Designing a minibinder for a PepSY-like protein

The target is a protein classed as beta-lactamase-inhibitor-like, PepSY-like, though the sequence here may be just one domain of it. The site spans a set of beta strands and nearby loops, with a mix of aromatic, aliphatic and charged side chains.

Target sequence: MTTVSGEITVLLDVLGHRQGDSRILEAVVLVGPQMEVSEYDFDGEKSTYFVFKDAGTELLFEDDVLASAMVRTQPDPEDETYGVYPRPGELVQGLSATATRDEVRAFLGSPERTGPSFDRYQVNGRYLHFEFGADGRVARISALLEPV

The starting binder has 94 residues: MRRIPEAPDPTAFVERLLSSPRRYLIRISEKGLREFLEEAGIEYSDDPLALARAFVEEALREEGKAEYLDDYEVRVQAEEDGDILTILVVKRRR

Backbone model:
């Protein structure tokens, strides 16, 4: 089983916990205090986003369960109100937060799923999804409870 | 403060949708969607879900990504702030 270390493991470890669980507080403390909450209800399917704009980070709860945590490692080209994760060098030990696709593959091996602008890996019993920006470098990293 | 584009950007939308791991949620002007579809010559209804579906489909086709047309479900919620739709595009089963 492939494992990673660094601050990303806090985000990986809190996946699957319910919105009110004290374990979620560990992720909120890690990311920072400026949090906005957005709630949606699409035909009875509820979702909640904890949005940390300054930290470029979003936590997504589906039906009260933390399903994903996404961090931006480069500025969002379409929304300048988002910053980036405040400690990019601490996120994944041994891997640059703006690594190229080839550098990520050299570090983690073959992805279990790939697309035009992403590679996804099974790590720590969960999933890491790396989105690559126009410069070919990681721009967003998502910790996922389940593959999609 | 939320950013709500006045007009859809189909290139950015498709790029973000196809790179997203689970779902893509966007808030956008209903008027802008209608104008986009009119410029593309696509018939649309005033039903918000039908309008959102037409946009997603045409954006994918316009960007040469028609192979993804069956991969997504579209859901919509009209905002109380007038002409704004919240569109959720969700990947179908893996």
């Amino acid at each position: 089983m492939t494992t990673v270390s660094g601050e990303i493991t806090v985000l990986l470890d809190v996946l699957g916990h319910r919105q009110g669980d004290s374990r979620i507080l560990e992720a909120v403390v890690l990311v920072g205090p400026q949090m906005e909450v957005s709630e949606y209800d699409f035909d009875g399917e509820k979702s909640t986003y904890f949005v940390f704009k300054d930290a470029g980070t979003e936590l997504l709860f589906e039906d009260d369960v933390l399903a994903s945590a996404m961090v931006r490692t480069q500025p969002d080209p379409e929304d300048e109100t988002y910053g980036v994760y405040p400690r990019p060098g601490e996120l994944v030990q041994g891997l640059s937060a703006t690594a190229t696709r080839d550098e990520v593959r050299a570090f983690l091996g073959s992805p279990e799923r790939t697309g035009p602008s992403f590679d996804r890996y099974q790590v720590n019993g969960r999933y890491l999804h790396f989105e690559f920006g126009a410069d070919g470098r990681v721009a967003r990293i998502s910790a996922l409870l389940e593959p999609v | 403060m939320r950013r709500i584009p006045e007009a859809p950007d189909p290139t950015a939308f498709v790029e973000r949708l196809l790179s997203s791991p689970r779902r893509y949620l966007i808030r956008i002007s209903e008027k802008g969607l209608r104008e986009f579809l009119e410029e593309a010559g696509i018939e649309y209804s005033d039903d918000p879900l039908a309008l959102a579906r037409a946009f997603v489909e045409e954006a994918l086709r316009e960007e040469g990504k028609a192979e993804y047309l069956d991969d997504y479900e579209v859901r919509v919620q009209a905002e109380e702030d007038g002409d704004i739709l919240t569109i959720l595009v969700v990947k179908r089963r893996r």

Every structure and binding effect described here is inferred by computation, and none is observed in an experiment. Each mutant carries changes to the binder and is compared with the incumbent, the best design so far.

Mutant 1. Q: Binder Tyr24 and Val76, on the first and second strands, only graze target Glu78 and Phe42, respectively. What comes of Tyr24 to Ile with Val76 to Ala? A: The pair is predicted to be helpful, and this mutant becomes the incumbent. Ile24 has no lasting target contact and Ala76 remains marginal, but binder Gln77 gains a hydrogen bond to the backbone of target Asp41. The benefit may be indirect, through how the strands settle.

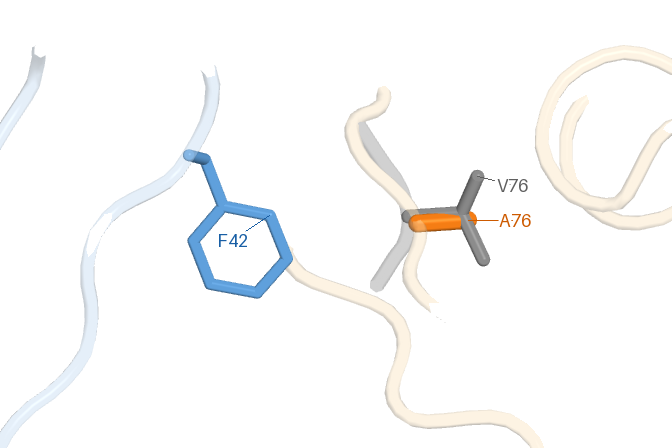
Val76 to Ala, with the old side chain in gray, the new one in orange and target Phe42 in blue. Dashes in these pictures mark polar contacts in a single prediction; the text counts only contacts that most of the models share.

Mutant 2. Q: Binder Arg3 brushes target Asp79, Leu25 rests against target Tyr40, Phe42 and Tyr49, and Leu88 also meets Phe42. How do Arg3 to Tyr, Leu25 to Val and Leu88 to Asn fare? A: By the model, this mutant is less likely to bind. Tyr3 stays peripheral, Val25 loses Phe42, and Asn88 keeps it. A shorter side chain and a polar one probably cover the aromatic patch less well than leucines do.

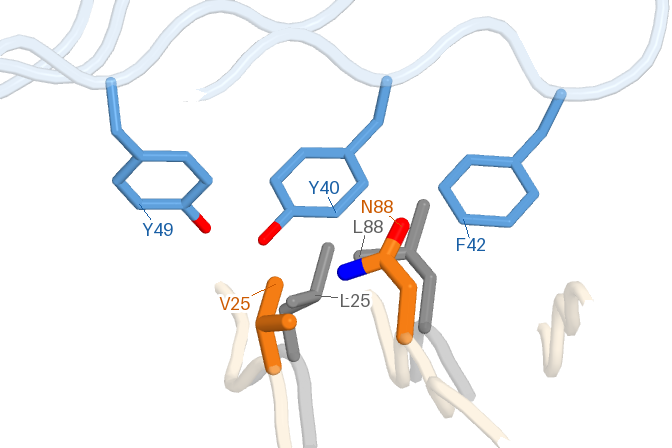
Leu25 to Val and Leu88 to Asn, beside target Tyr40, Phe42 and Tyr49.

Mutant 3. Q: What about Arg2 to Ile, where the binder skims target Asp79, with Leu88 to Phe, where it leans on target Phe42? A: The combination is predicted to be harmful. Ile2 finds no stable partner. Phe88 reaches target Tyr40 as well as Phe42, but binder Leu25 loses Phe42 and binder Gln77 loses its hydrogen bond. The larger ring may crowd its neighbours.

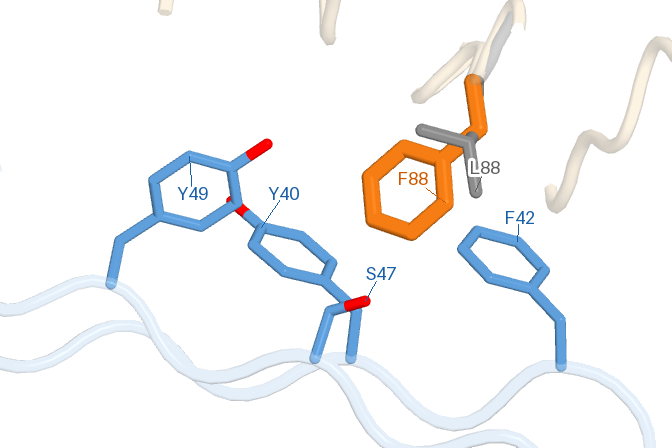
Leu88 to Phe, with target Tyr40, Phe42, Ser47 and Tyr49.

Mutant 4. Q: Binder Pro21 sits against target His129 and Leu144. Arg23 hydrogen-bonds to target Ser47 and Tyr49, lies on Leu60 and forms a salt bridge with Glu62, while Gln77 engages target Asp41 and Phe42. What follows from Pro21 to Asn, Arg23 to Met and Gln77 to Lys? A: The mutant is far less likely to bind, by the model. It cannot be placed reliably on the target, so its contacts are unknown. Losing proline's rigidity and arginine's polar network could both contribute.

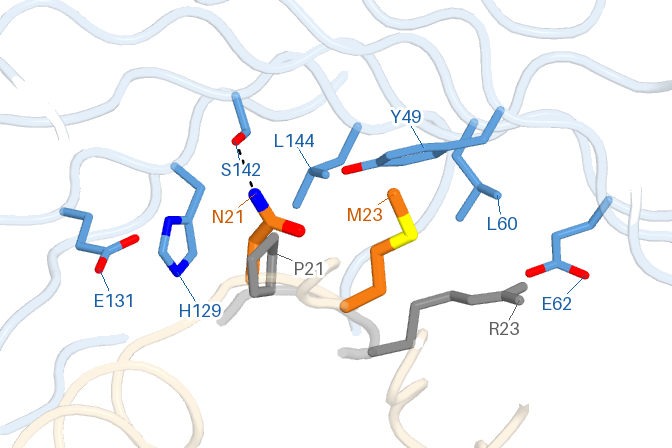
Pro21 to Asn and Arg23 to Met, with target residues including Tyr49, Leu60, Glu62, His129 and Leu144.

Mutant 5. Q: Binder Ala12 hardly reaches target Glu78, Leu25 covers the aromatic patch, and Arg75 lies on target Phe42 while pairing with Glu45. What do Ala12 to Gln, Leu25 to His and Arg75 to Met do? A: Together they are predicted to be very harmful. Gln12 hydrogen-bonds to Glu78 and His25 to target Tyr49, but His25 loses Phe42 and Met75 cannot form the salt bridge. The new bonds apparently fail to repay the lost packing and charge pairing.

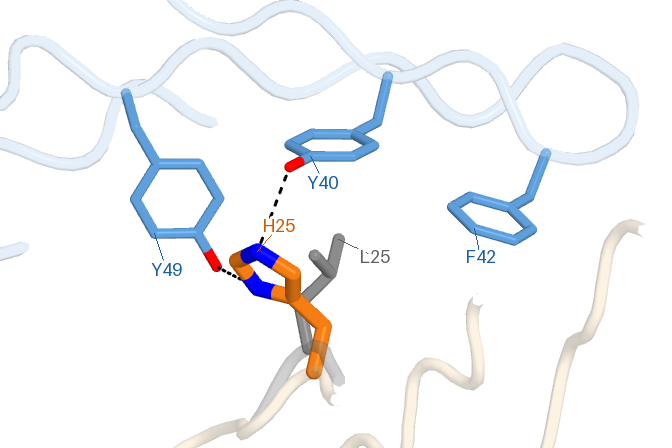
Leu25 to His, among target Tyr40, Phe42 and Tyr49.

Mutant 6. Q: With binder Arg2 at the edge of target Asp79 and Leu25 on the aromatic patch, how do Arg2 to Asn and Leu25 to Tyr compare? A: The model makes this mutant less likely to bind. Asn2 holds no contact, while Tyr25 keeps the aromatic partners and adds a hydrogen bond to target Ser47. The contacts do not explain the decline.

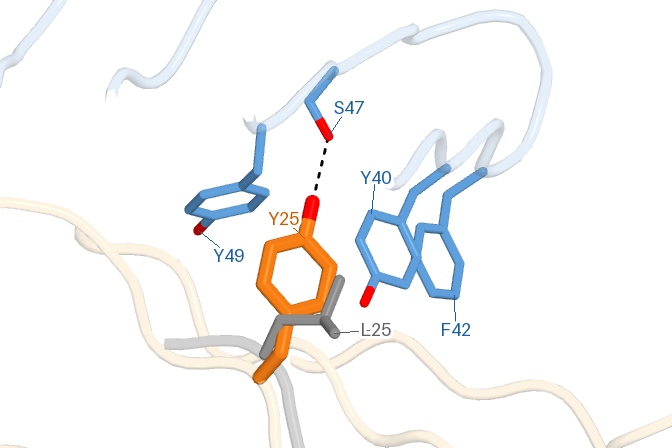
Leu25 to Tyr, with target Tyr40, Phe42, Ser47 and Tyr49.

Mutant 7. Q: Binder Leu25 and Leu88 share target Phe42, and Leu25 also meets target Tyr40 and Tyr49. What is the effect of Leu25 to Phe with Leu88 to Val? A: It is predicted to be strongly harmful. Val88 still touches Phe42, but Phe25 retains only Tyr40, and binder Gln77 loses its bond to target Asp41. Both replacements are hydrophobic, which suggests that shape matters here too.

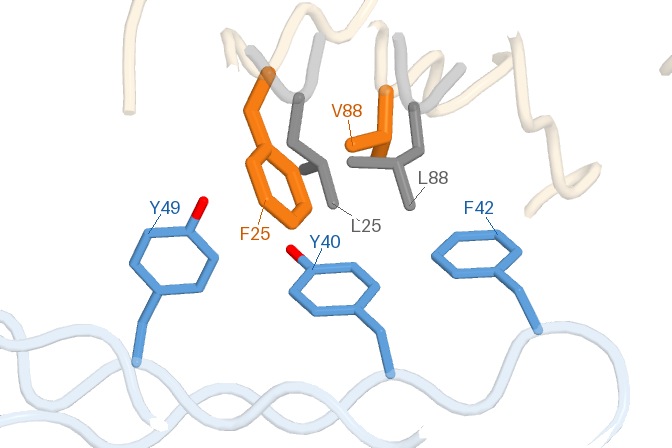
Leu25 to Phe and Leu88 to Val, near target Tyr40, Phe42 and Tyr49.

Mutant 8. Q: Binder Arg2 and Arg3 each make glancing contact with target Asp79. What happens with Arg2 to Lys and Arg3 to Lys? A: The swaps are predicted to be harmless, leaving things about level, and the incumbent stays. Lys2 still grazes Asp79, while Lys3 has no regular partner. Keeping the charge at such loosely engaged positions probably disturbs little.

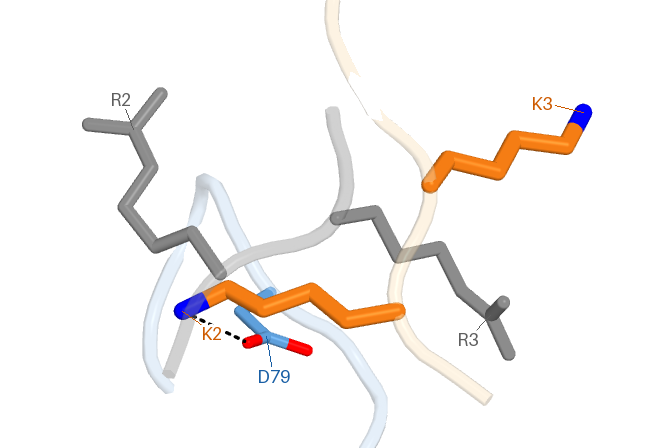
Arg2 to Lys and Arg3 to Lys near target Asp79, with the old binder overlaid on the new pose.

Mutant 9. Q: Binder Arg2 skims target Asp79, Arg75 engages target Phe42 and Glu45, and Arg92 has no settled contact. How do Arg2 to Ala, Arg75 to Lys and Arg92 to Glu fare? A: This mutant is more likely to bind, by the model, and all three changes carry forward. Lys75 preserves the packing and salt bridge, while Ala2 and Glu92 just brush target Lys53 and Val148, respectively. Binder Lys91 is no longer close to target Arg113, which might ease repulsion, but mutant 8 shares that shift without benefit. No single change can take the credit.

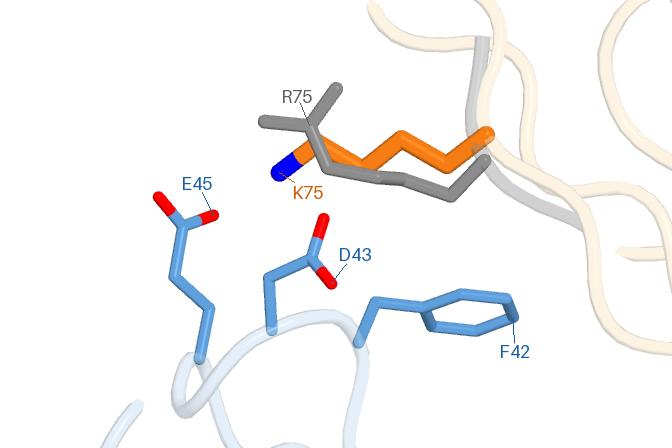
Arg75 to Lys, with target Phe42, Asp43 and Glu45.

Mutant 10. Q: Binder Arg22 forms a salt bridge with target Glu62 and holds target Val148 through packing and a bond to its backbone. What does Arg22 to Ser do alone? A: It is predicted to be harmless, with no clear gain, so the incumbent keeps arginine. Ser22 retains only the Val148 packing, and binder Ser19 settles against target Ser117. This salt bridge seems dispensable, perhaps because binder Arg23 also pairs with Glu62.

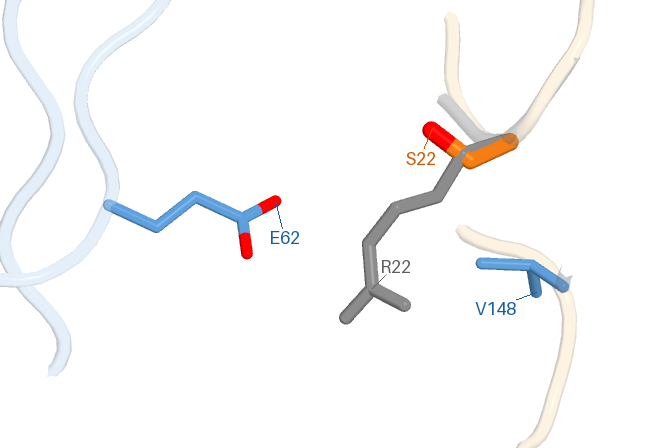
Arg22 to Ser, beside target Glu62 and Val148.

Mutant 11. Q: Binder Pro5 lies in a loop with no consistent target contact. What comes of Pro5 to Arg? A: The change is predicted to be helpful and joins the incumbent. Arg5 forms a salt bridge with target Glu78, and binder Arg3 bonds to that residue's backbone, although binder Leu25 loses target Tyr49. A long, positive side chain plausibly tethers this end of the binder to the acidic target loop.

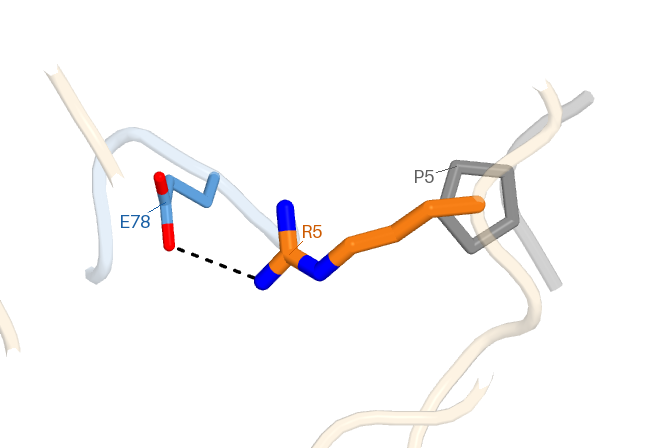
Pro5 to Arg, with target Glu78.

Mutant 12. Q: Binder Pro10 has no firm target contact, while Leu18 and Ala76 lightly touch target Phe118 and Phe42, respectively. What about Pro10 to Phe, Leu18 to Met and Ala76 to Val? A: By the model, the result is much less likely to bind. Met18 meets target Pro116, but Phe10 and Val76 have no stable partners. Binder Arg22 and Arg23 lose hydrogen bonds to target Val148 and Tyr49, and binder Lys75 leaves Phe42. Altered packing within the binder may be shifting its binding face.

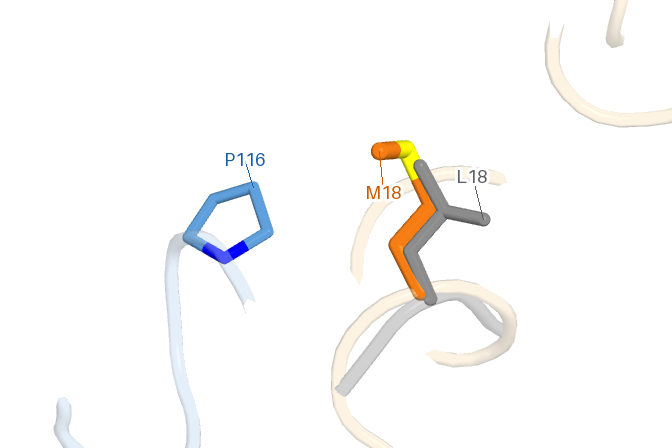
Leu18 to Met, beside target Pro116.

Mutant 13. Q: Binder Ser19 touches target Ser117, hydrogen-bonds to target Glu131 and makes a backbone hydrogen bond with target His129. How does Ser19 to Thr compare? A: It is about as likely to bind, by the model, and serine stays. Thr19 keeps the Ser117 and His129 contacts and trades the Glu131 bond for packing. There seems to be room for the extra methyl group.

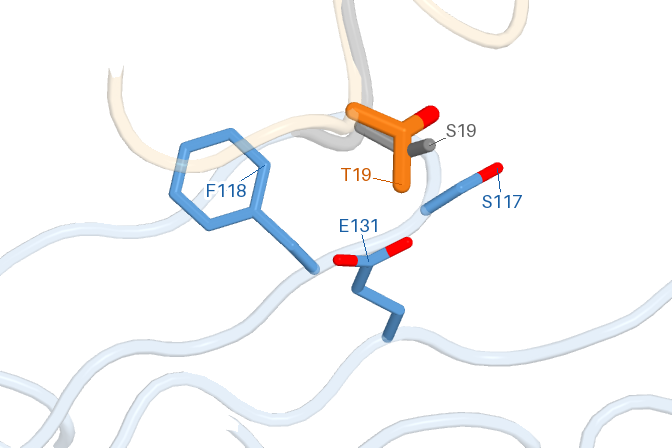
Ser19 to Thr, with target Ser117, Phe118 and Glu131.

Mutant 14. Q: Binder Arg16 sits near the like-charged target Arg140, Arg23 pairs with target Glu62, and Ala76 grazes target Phe42. What follows from Arg16 to Glu, Arg23 to Glu and Ala76 to Thr? A: The set is predicted to be very harmful. Glu16 pairs with Arg140 but lies near target Glu131, and Thr76 remains marginal. Glu23 keeps target Tyr49 and Leu60 but faces Glu62 with a like charge. Repulsion from the target's acids is a likely contributor.

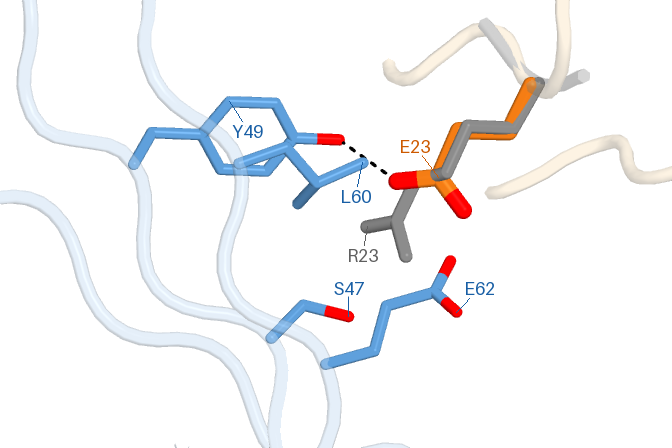
Arg23 to Glu, among target Ser47, Tyr49, Leu60 and Glu62.

Mutant 15. Q: Binder Arg22 holds target Glu62 and Val148, Lys75 pairs with target Glu45, and both Lys75 and Leu88 rest on target Phe42. What do Arg22 to Gln, Lys75 to Arg and Leu88 to Lys do? A: They leave the design far less likely to bind, by the model. Gln22 keeps only Val148 packing and Arg75 disengages. Lys88 stays on Phe42 and reaches target Ser47 and Glu62, while binder Arg23 loses Ser47. Since position 22 tolerates serine and earlier incumbents carry Arg75, suspicion falls on Lys88 competing with Arg23, though it is not tested alone.

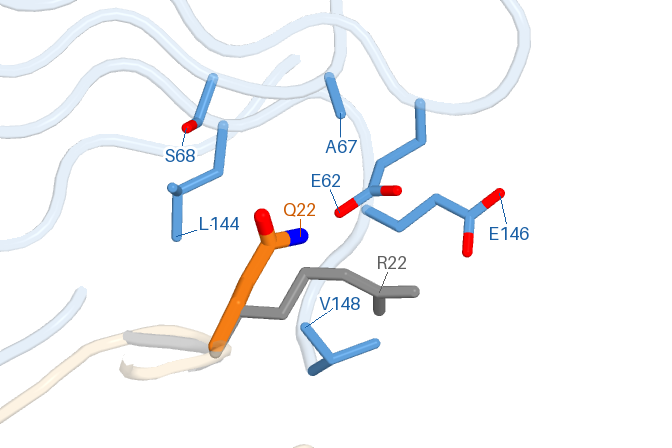
Arg22 to Gln, with target residues including Glu62, Glu146 and Val148.

Mutant 16. Q: Binder Lys75 engages target Phe42 and Glu45, Ala76 skims that same ring, and Lys91 leans on target Val148. How do Lys75 to Tyr, Ala76 to Val and Lys91 to Trp fare? A: These changes are predicted to be severely harmful. Tyr75 keeps Phe42 without the salt bridge, Val76 stays peripheral, and Trp91 loses Val148. Binder Arg22 and Arg23 also shed hydrogen bonds, so lost charge and added bulk may both matter.

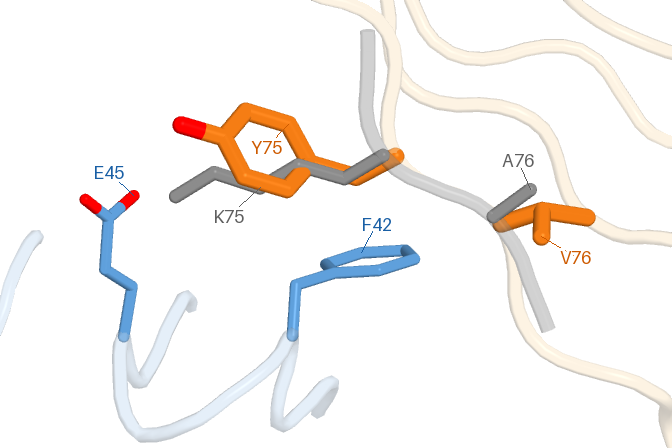
Lys75 to Tyr and Ala76 to Val, near target Phe42 and Glu45.

Mutant 17. Q: Binder Arg5 pairs with target Glu78, and Arg23 links target Ser47, Tyr49, Leu60 and Glu62. What happens with Arg5 to Ala and Arg23 to Tyr? A: The model finds this mutant much less likely to bind. Ala5 loses contact, and Tyr23 lies against Tyr49 and Leu60 without arginine's hydrogen bonds or salt bridge. Packing alone appears a poor substitute for the polar contacts at these positions.

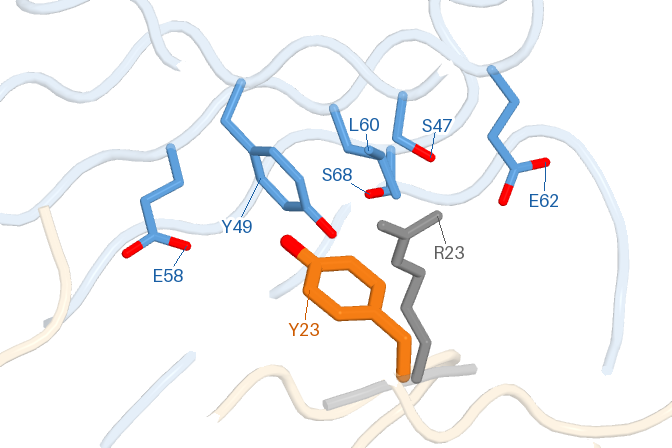
Arg23 to Tyr, with target residues including Ser47, Tyr49, Leu60 and Glu62.

Mutant 18. Q: Binder Ser20 brushes target His129 and Glu131, Leu25 now rests only on target Tyr40, and Lys75 meets target Phe42 and Glu45. What comes of Ser20 to Thr, Leu25 to Met and Lys75 to Leu? A: The trio is predicted to be harmful. Thr20 stays marginal, Met25 spans target Tyr40, Phe42 and Tyr49, and Leu75 keeps Phe42. Losing the Glu45 salt bridge, along with hydrogen bonds from binder Arg22 and Arg23, may outweigh the broader packing.

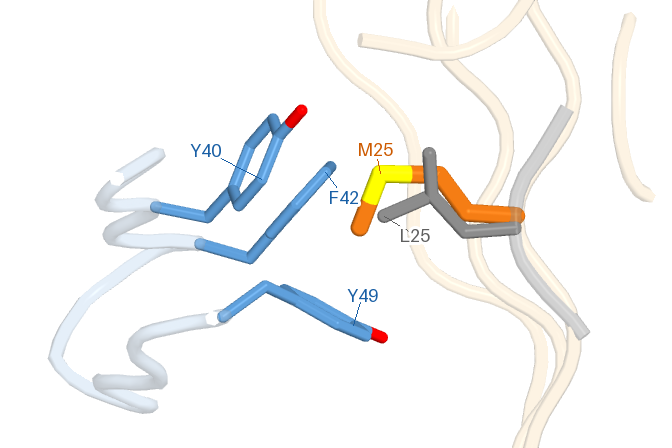
Leu25 to Met, among target Tyr40, Phe42 and Tyr49.

The best design overall is mutant 11, which carries Arg2 to Ala, Pro5 to Arg, Tyr24 to Ile, Arg75 to Lys, Val76 to Ala and Arg92 to Glu. By the model, it is far more likely to bind than the start, and its interface is predicted with confidence.

Final sequence: MARIREAPDPTAFVERLLSSPRRILIRISEKGLREFLEEAGIEYSDDPLALARAFVEEALREEGKAEYLDDYEVKAQAEEDGDILTILVVKERR

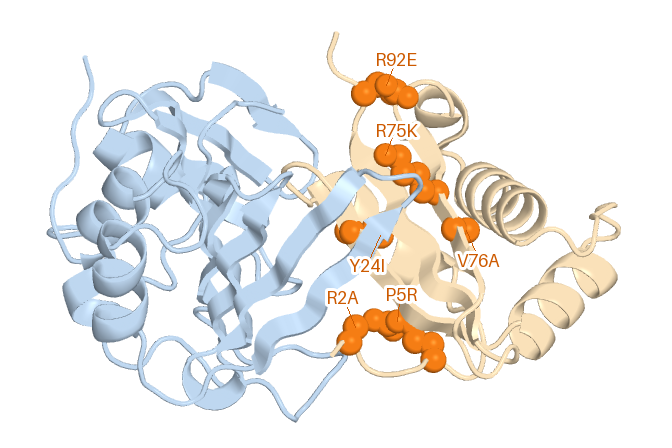
The whole final complex, with the target in pale blue, the binder in pale orange and side chains that differ from the start as orange spheres.

For this target, the predictions favor a hydrophobic centre flanked by positive side chains that reach its acids. On the binder, that means Arg5 for target Glu78, Arg23 for target Glu62 and nearby Ser47 and Tyr49, and lysine or arginine at 75 to lie across target Phe42 and pair with Glu45. Of these, only Arg5 is supported by an isolated change.

Against target Tyr40, Phe42 and Tyr49, the predictions favor leucine at binder positions 25 and 88, supported by Thr86 and Gln77, with a small alanine at 76. Binder Pro21 is best left against target His129 and Leu144. There is more freedom at binder position 19, which accepts serine or threonine, at 22, which accepts serine, and at 2 and 3, which accept lysine.

The modelled results argue against neutral or acidic replacements at binder position 23, uncharged ones at 75, and smaller, polar or aromatic substitutes for the two leucines, though these warnings all come from combined changes. Extra contacts alone are a poor guide, since several mutants add them and are still predicted to be less likely to bind.